A nanobody against the toxin RelE

The starting design is a 116-residue nanobody that lies across a mostly helical surface of the addiction module toxin RelE from Bdellovibrionales. Every structure and binding outcome here is computed, and none is measured.

Target sequence: MRRIFIYSPLILKRLAEFAEPEDKARQIENELLNNPESGDVVPATGGVRKFRLPDEGRGKGKRGGIRVFFLDLPHVEKIHLLYLLRKGESTDLAADEKKLLRDLVLILKRESKP

Starting binder sequence: QVQLQESGGGLVQAGGSLRLSCAASGNISSIFFVGWYRQAPGKEREFVAGIFGEKPSSADSVKGRFTISRDNAKNTVYLQMNSLKPEDTAVYYCAALYYGSLSPYWGQGTQVTVSS

Co-folded model of the target and the binder:
Amino acid sequence: MRRIFIYSPLILKRLAEFAEPEDKARQIENELLNNPESGDVVPATGGVRKFRLPDEGRGKGKRGGIRVFFLDLPHVEKIHLLYLLRKGESTDLAADEKKLLRDLVLILKRESKP
Amino acid sequence: QVQLQESGGGLVQAGGSLRLSCAASGNISSIFFVGWYRQAPGKEREFVAGIFGEKPSSADSVKGRFTISRDNAKNTVYLQMNSLKPEDTAVYYCAALYYGSLSPYWGQGTQVTVSS
């Protein structure tokens, strides 16, 4: 399975807050390459999904890892990495944040037409 | 914290033009998005046009009629609205979004009324 990963400025800023941002980004990409249908659908966003990863280091079994929000567009072989929430932040996006993601998704889908 | 001031709204006849301005001041570093939303009575606020980083984008409903531009020296974003229709009647809000945030800062809005 092939995908080009497109990082939004929103998630890039959040990734930069990690001790090893490149390692975290690779971890995200590997999870999605193994299962692009990973995680739960986020309602009212036009197709955004979310999944969890450990926040720091190589620890396992930690509660409240990061939540990564992404949009898979298989017809153009692209995965848009949109945003993330870190351990200790909200458990989910607020309604206004989901609405903003929906607006972004609509723009991305338009720009991704063959 | 960024401060946003809209101007240029008003009453215009259908087919006419208006130019909206959004001047940004205060903490403007690390703003990723600046642009325009609108809200008609009884409707949800909807995206109109904006600049995401360096890339302009607009809603399908206004493509070909509205043009967004930016003057970086003045920290001001403009919305040129041509071929206005009564359906464009709304309060137009400037919005700004910092990198890493999904929570926009909003201006106070400027009314645009398009009469038949």

Numbering runs sequentially along each chain, not by an antibody scheme. In the binder's CDR3 loop, Leu102 nestles among target Leu10, Tyr83, Leu93, Glu97, Leu100 and Leu101. Phe32 in CDR1 covers target Pro9 and Leu10, while Phe52 in CDR2 rests on target Ile107. Binder Lys55 and Asp60 form salt bridges with target Glu111 and Arg110, respectively. All substitutions are in the binder, and each variant is made from, and compared with, the best design so far.

What is the predicted binding consequence of Leu102 to Val?

Result: Greatly reduced binding is predicted, and the starting design stays. The variant cannot be placed reliably on the target. Valine is shorter than leucine and branches next to the backbone, so it probably fails to fill the hollow around target Tyr83 and Leu93.

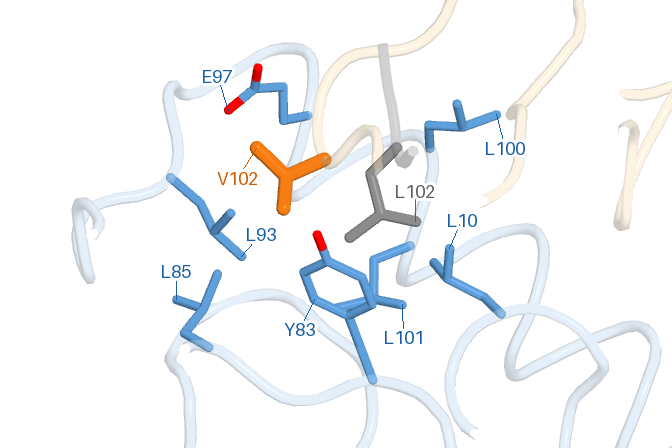
Binder Leu102 to Val, with the old side chain gray, the new one orange, and target residues including Leu10, Tyr83 and Leu93 blue. Dashes in these pictures mark polar contacts in a single prediction; the text counts only contacts that most of the models share.

Do Leu97 to Val, Tyr98 to Val and Tyr99 to Phe together help or harm predicted binding?

Result: They help, and all three are carried forward. These CDR3 residues keep their partners: position 97 meets target Leu100, 98 grazes Leu10, and 99 lies against Pro9 and Lys13. Elsewhere, binder Phe33 gains target Leu104 and Ile107, while binder Phe52 loses Ile107 and binder Leu102 loses Leu101. Smaller side chains may let the interface resettle, but none can take individual credit.

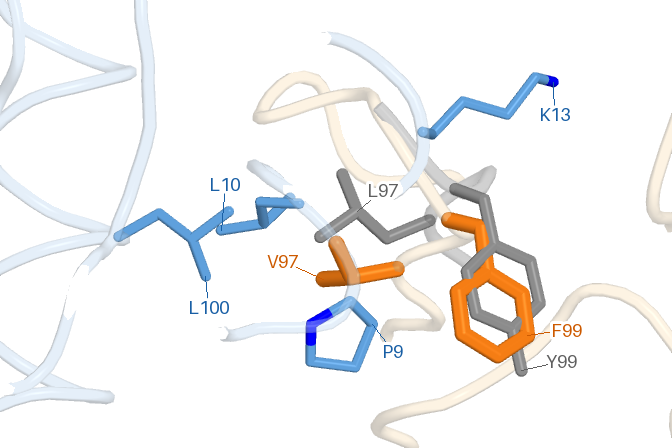
Binder Tyr99 to Phe and Leu97 to Val, with target Pro9, Leu10, Lys13 and Leu100.

Is modelled binding impaired by Ser57 to Leu, Ser58 to Gln and Leu102 to Ile?

Result: Yes, severely, and the variant is dropped. No dependable complex emerges. In CDR2, Ser57 had touched target Ile107, and Ser58 had a backbone hydrogen bond to target Arg110. Isoleucine branches early, like valine, and may fit poorly at 102, though the serine replacements could also contribute.

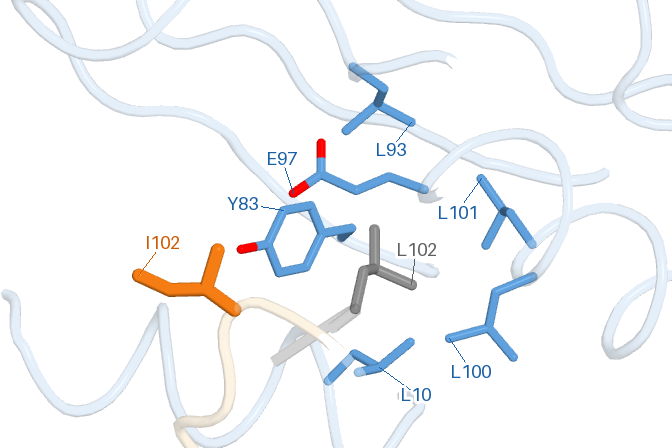
Binder Leu102 to Ile, overlaid on the earlier pose, with target Tyr83, Leu93 and Leu100.

How is binding expected to respond to Phe33 to Ile, Lys55 to Ser and Gly100 to Glu?

Result: It is expected to fall sharply, so nothing is kept. The binder's position becomes uncertain. The substitutions remove a ring from target Leu104 and Ile107, take a positive charge away from target Glu111, and add a side chain where glycine skirts target Pro9 and Lys13. Any could be costly.

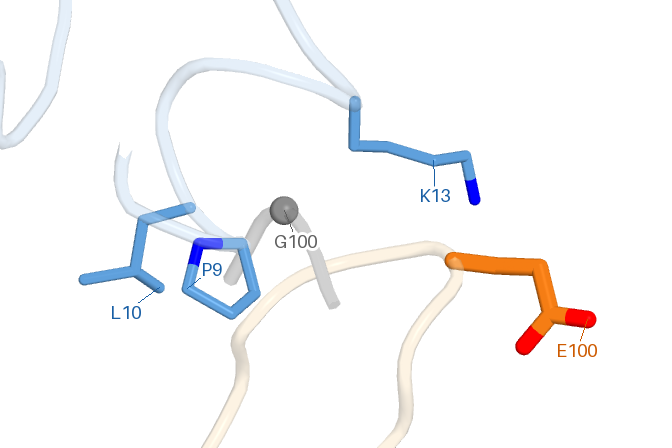
Binder Gly100 to Glu, overlaid on the earlier pose, with target Pro9, Leu10 and Lys13.

Put plainly, does Leu102 to Glu help or harm computed binding?

Result: It harms it greatly, and leucine stays. There is no trustworthy placement. A carboxylate would have to shed water to enter leucine's largely nonpolar pocket and would sit near the negative target Glu97, which plausibly explains the loss.

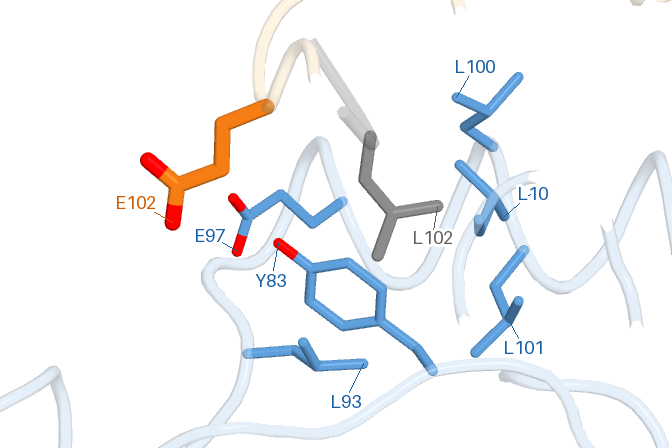
Binder Leu102 to Glu, overlaid on the earlier pose, with target Tyr83, Leu93 and Glu97.

Is predicted binding impaired by Phe32 to Leu, Ser57 to Leu and Phe99 to Glu?

Result: Yes, it is weaker, and the set is discarded. Both rings had covered target Pro9, with binder Phe32 also reaching target Leu10 and Leu104, while binder Ser57 sat against target Ile107. The new arrangement is too uncertain to show which change matters.

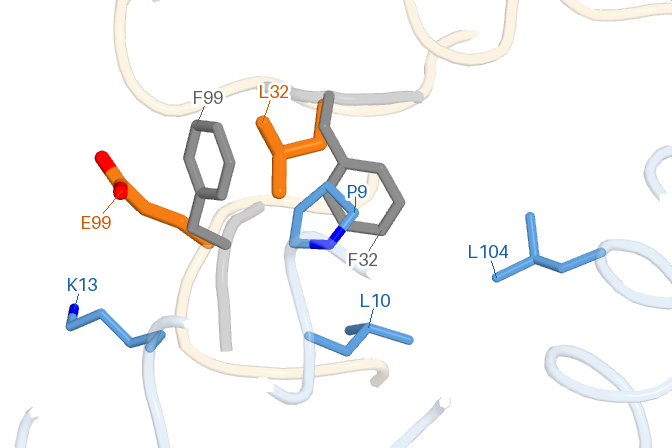
Binder Phe32 to Leu and Phe99 to Glu, overlaid on the earlier pose, with target Pro9, Leu10 and Lys13.

Summarise the modelled effect of Ser58 to Ala, Ala59 to Pro and Pro104 to Val.

Result: Modelled binding is much reduced, and none is retained. The complex is left unresolved. Binder positions 58 and 59 had bordered target Arg110, and Pro104 in CDR3 had leaned on target Leu100. Proline restricts the backbone, so adding one and removing another may disturb both loops.

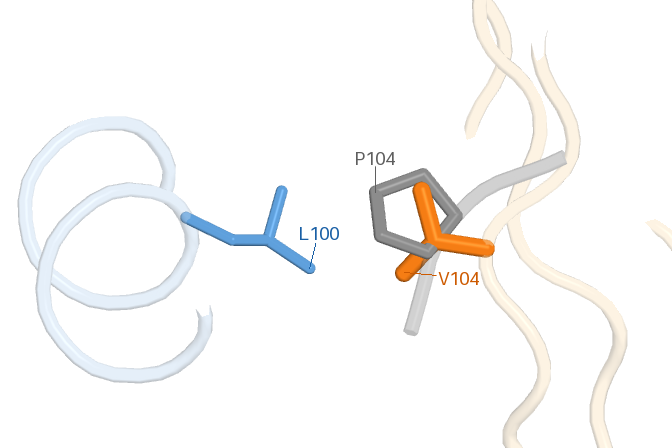
Binder Pro104 to Val, overlaid on the earlier pose, with target Leu100.

Does Phe52 to Tyr help or harm expected binding?

Result: It helps, and Tyr52 joins the best design so far. Either ring lies against target Leu104 and Leu108. Tyrosine preserves that nonpolar packing and adds a hydroxyl that might suit a partly exposed edge, but the unchanged contacts do not explain the gain.

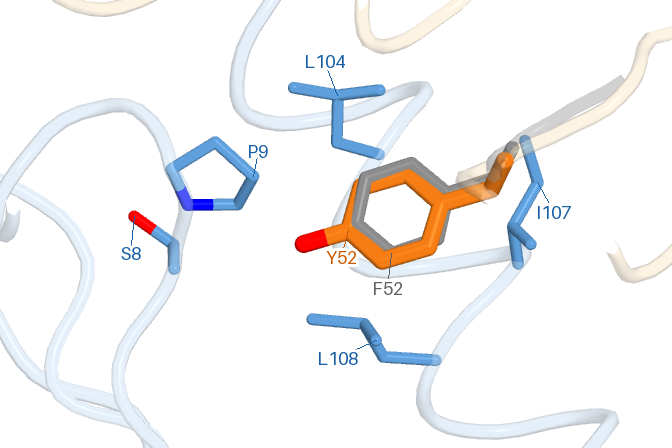
Binder Phe52 to Tyr, with target Pro9, Leu104, Ile107 and Leu108.

Does computed binding hold up or suffer with Phe32 to Leu, Val97 to Ile and Ser101 to His?

Result: It suffers badly, and the variant is set aside. No clear binding mode remains. Binder position 32 loses its flat ring over target Pro9 and Leu10, while 97 and 101 grow beside target Leu100 and Leu10, respectively. Lost packing and crowding are both possible causes.

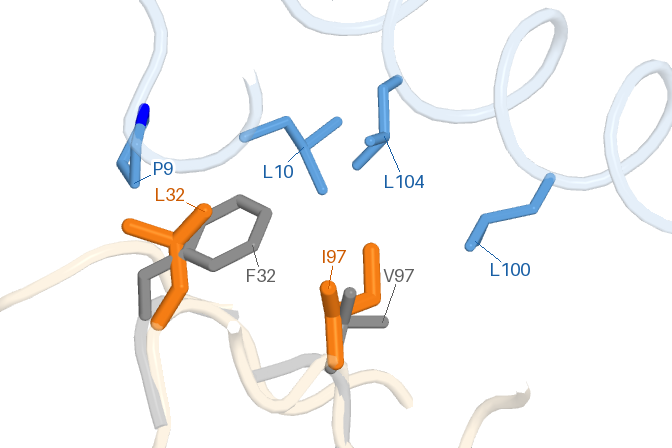
Binder Phe32 to Leu and Val97 to Ile, overlaid on the earlier pose, with target Pro9, Leu10 and Leu100.

What do Ser57 to Arg, Gly100 to Glu and Pro104 to Leu do to predicted binding?

Result: They reduce it greatly and are not adopted. The new contacts cannot be established. Charged side chains replace small residues beside target Ile107 and Pro9, where room may be scarce, and the proline against target Leu100 disappears too.

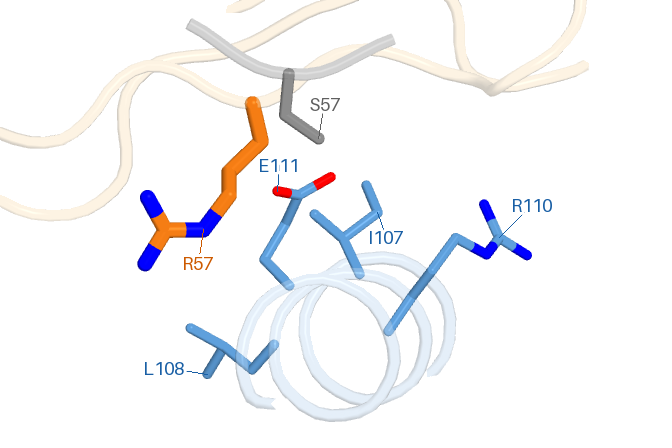
Binder Ser57 to Arg, with target Ile107, Leu108, Arg110 and Glu111.

Are Val98 to Trp, Phe99 to Asp and Leu102 to Lys expected to help or harm binding?

Result: Severe harm is expected, and the best design so far stands. The variant finds no convincing position. Lysine would bring a charge into the pocket lined by target Leu93 and Leu101, a likely penalty. The bulky tryptophan near target Leu10 and the aspartate near target Pro9 may also matter.

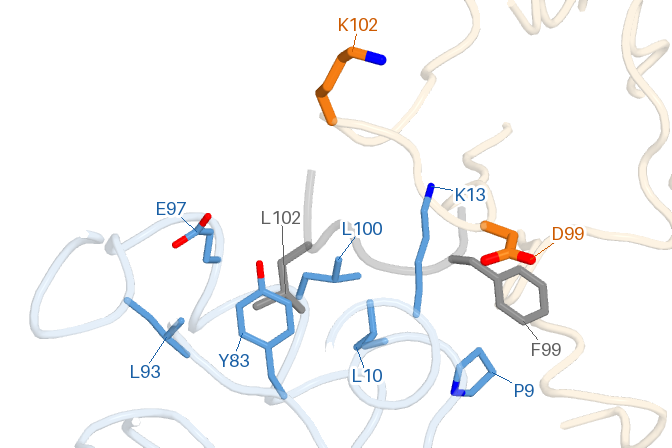
Binder Leu102 to Lys and Phe99 to Asp, overlaid on the earlier pose, with target Pro9, Lys13 and Tyr83.

Is modelled binding impaired by Phe99 to Glu alone?

Result: Not at all; it is enhanced, and Glu99 is kept. Like the ring before it, glutamate lies against target Pro9 and Lys13, and binder Glu44 gains a salt bridge with target Lys99. A negative charge near Lys13 may be favorable, although no salt bridge appears there. The earlier loss involving Glu99 therefore probably arose from its companions at 32 and 57, or from the combination.

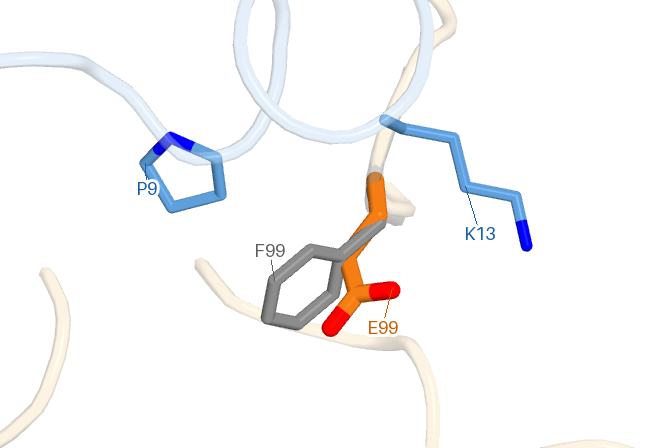
Binder Phe99 to Glu, with target Pro9 and Lys13.

Summarise the computed consequence of Ser58 to Asn.

Result: Computed binding is about the same, and serine stays. Both versions have the backbone hydrogen bond to target Arg110, which seems indifferent to this exchange of small polar side chains.

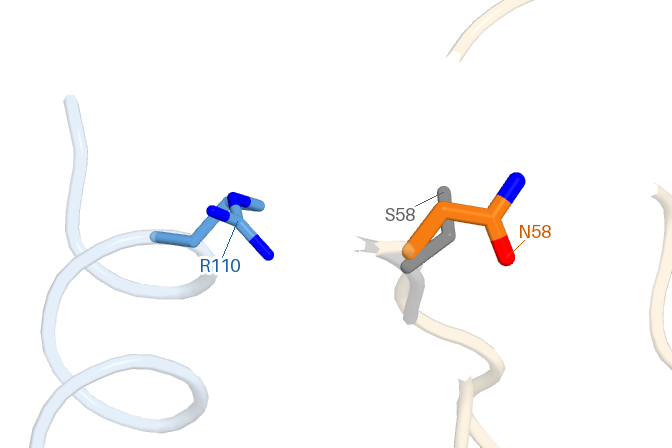
Binder Ser58 to Asn, with target Arg110.

Does Pro104 to Phe help or harm predicted binding?

Result: It does great harm, so proline remains. Proline had rested on target Leu100, whereas the variant has no reliable fit. Its compact ring or its hold on the CDR3 backbone appears important, consistent with the losses in sets containing valine or leucine here.

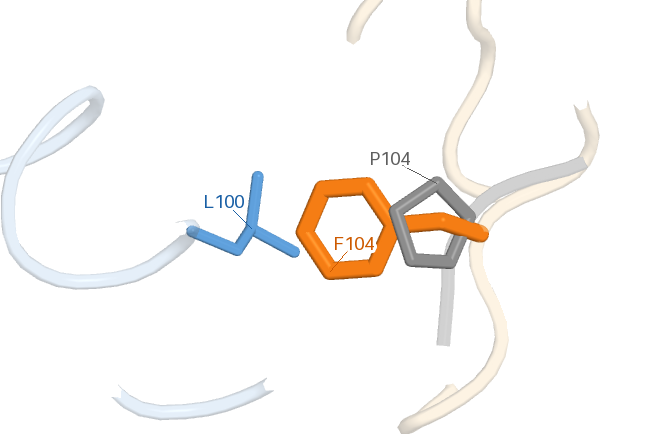
Binder Pro104 to Phe, overlaid on the earlier pose, with target Leu100.

Is expected binding impaired by Phe33 to Leu, Ser58 to Pro and Leu102 to Val?

Result: Yes, heavily, and all are rejected. How the chains meet is unclear. Valine in the pocket by target Tyr83 was already damaging alone and may suffice. Removing the ring from target Leu104 and Ile107, or stiffening the backbone near target Arg110, could add to the cost.

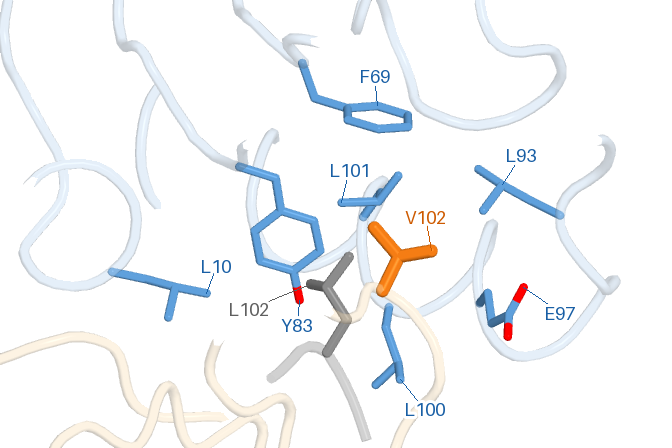
Binder Leu102 to Val, with target Phe69, Tyr83, Leu93 and Leu101.

What is the modelled consequence of Tyr52 to Leu, Val98 to Phe and Gly100 to Ile?

Result: Modelled binding is far weaker, and the variant is dropped. Binder Leu52 keeps target Leu104 and Leu108 and adds Ile107, binder Phe98 still only brushes target Leu10, and binder Ile100 now presses on target Lys13. Binder Phe32 gains target Ser8, but binder Glu44 loses its salt bridge and Pro104 leaves target Leu100. Filling the glycine's space may displace CDR3, though that change is not isolated.

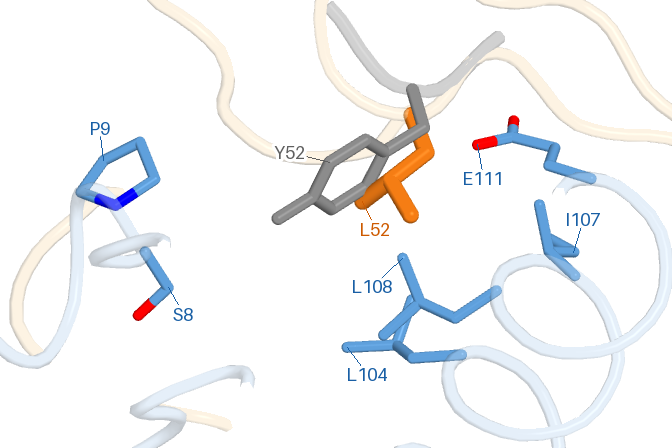
Binder Tyr52 to Leu, with target Leu104, Ile107 and Leu108.

Does Ser103 to Thr help or harm computed binding?

Result: Neither, really, and serine is retained. Both residues at this CDR3 position only graze target Glu97, so the extra methyl group probably has little to engage.

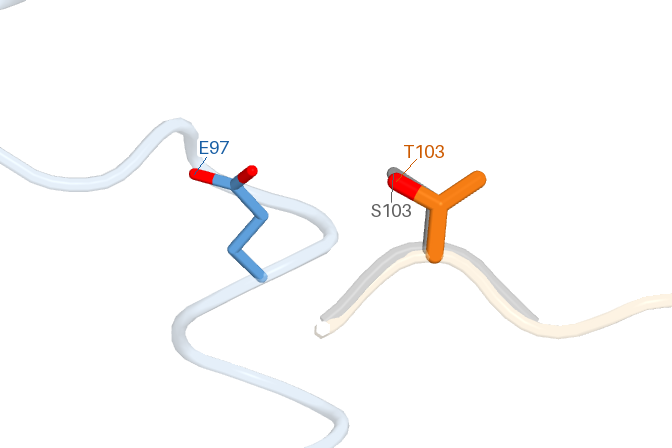
Binder Ser103 to Thr, with target Glu97.

Is predicted binding impaired by Phe33 to Tyr, Ser57 to Ala and Leu102 to Met?

Result: No, it is enhanced, and all three are carried forward. Binder Tyr33 keeps target Leu104 and Ile107 and adds Leu100. Binder Ala57 stays on target Ile107 but gives up serine's hydrogen bond to Arg110. Met102 retains leucine's partners, perhaps because its flexible, unbranched, nonpolar chain follows the pocket's shape. Binder Phe47 also gains target Leu106, and binder Tyr52 gains target Pro9 and Ile107, while binder Pro104 loses target Leu100. Broader nonpolar packing may explain the gain, which belongs to the set.

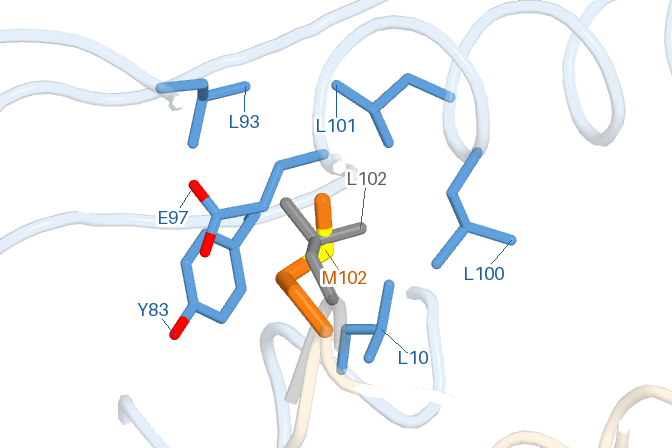
Binder Leu102 to Met, with target Leu10, Tyr83, Leu93 and Leu101.

Summarise the expected effect of Phe32 to Gly, Ser58 to Arg and Val97 to Phe.

Result: Much weaker binding is expected, and none is kept. No credible placement results. Glycine strips the cover from target Pro9 and Leu10, phenylalanine may crowd target Leu100, and arginine could repel target Arg110.

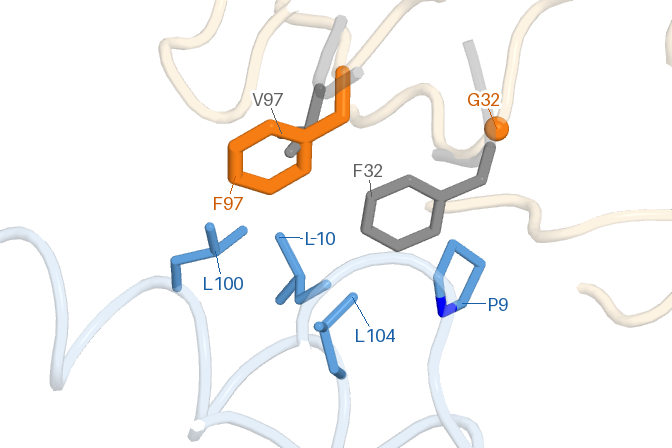
Binder Val97 to Phe and Phe32 to Gly, overlaid on the earlier pose, with target Pro9, Leu10 and Leu100.

The best design overall differs from the start by Tyr33, Tyr52, Ala57, Val97, Val98, Glu99 and Met102. It is predicted to bind far better than the starting design, with a confidently modelled interface.

Final binder sequence: QVQLQESGGGLVQAGGSLRLSCAASGNISSIFYVGWYRQAPGKEREFVAGIYGEKPASADSVKGRFTISRDNAKNTVYLQMNSLKPEDTAVYYCAAVVEGSMSPYWGQGTQVTVSS

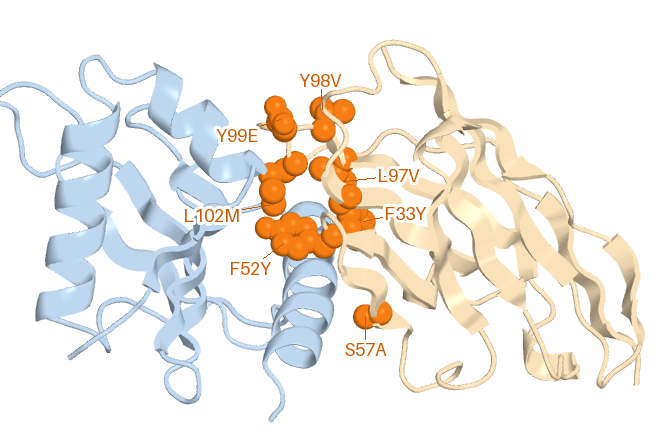
The final complex, with the target pale blue, the binder pale orange and side chains that differ from the start as orange spheres.

The predictions favor a nonpolar anchor at binder position 102, either leucine or methionine, in the pocket around target Tyr83, Leu93 and Leu101. They also favor aromatic cover: binder Phe32 over target Pro9 and Leu10, and binder Tyr33, Phe47 and Tyr52 along the target helix from Leu100 to Leu108. Polar contacts flank this core, joining binder Tyr37, Lys55 and Asp60 to target Asp103, Glu111 and Arg110, respectively. Glutamate is preferred to phenylalanine at binder position 99, while 58 and 103 tolerate modest polar exchanges.

The clearest things to avoid in the binder are valine or glutamate at 102 and phenylalanine in place of Pro104. Less directly, the combined variants argue against isoleucine or lysine at 102, and for keeping the aromatic rings, a small residue at 57, a compact nonpolar one at 97 and glycine at 100.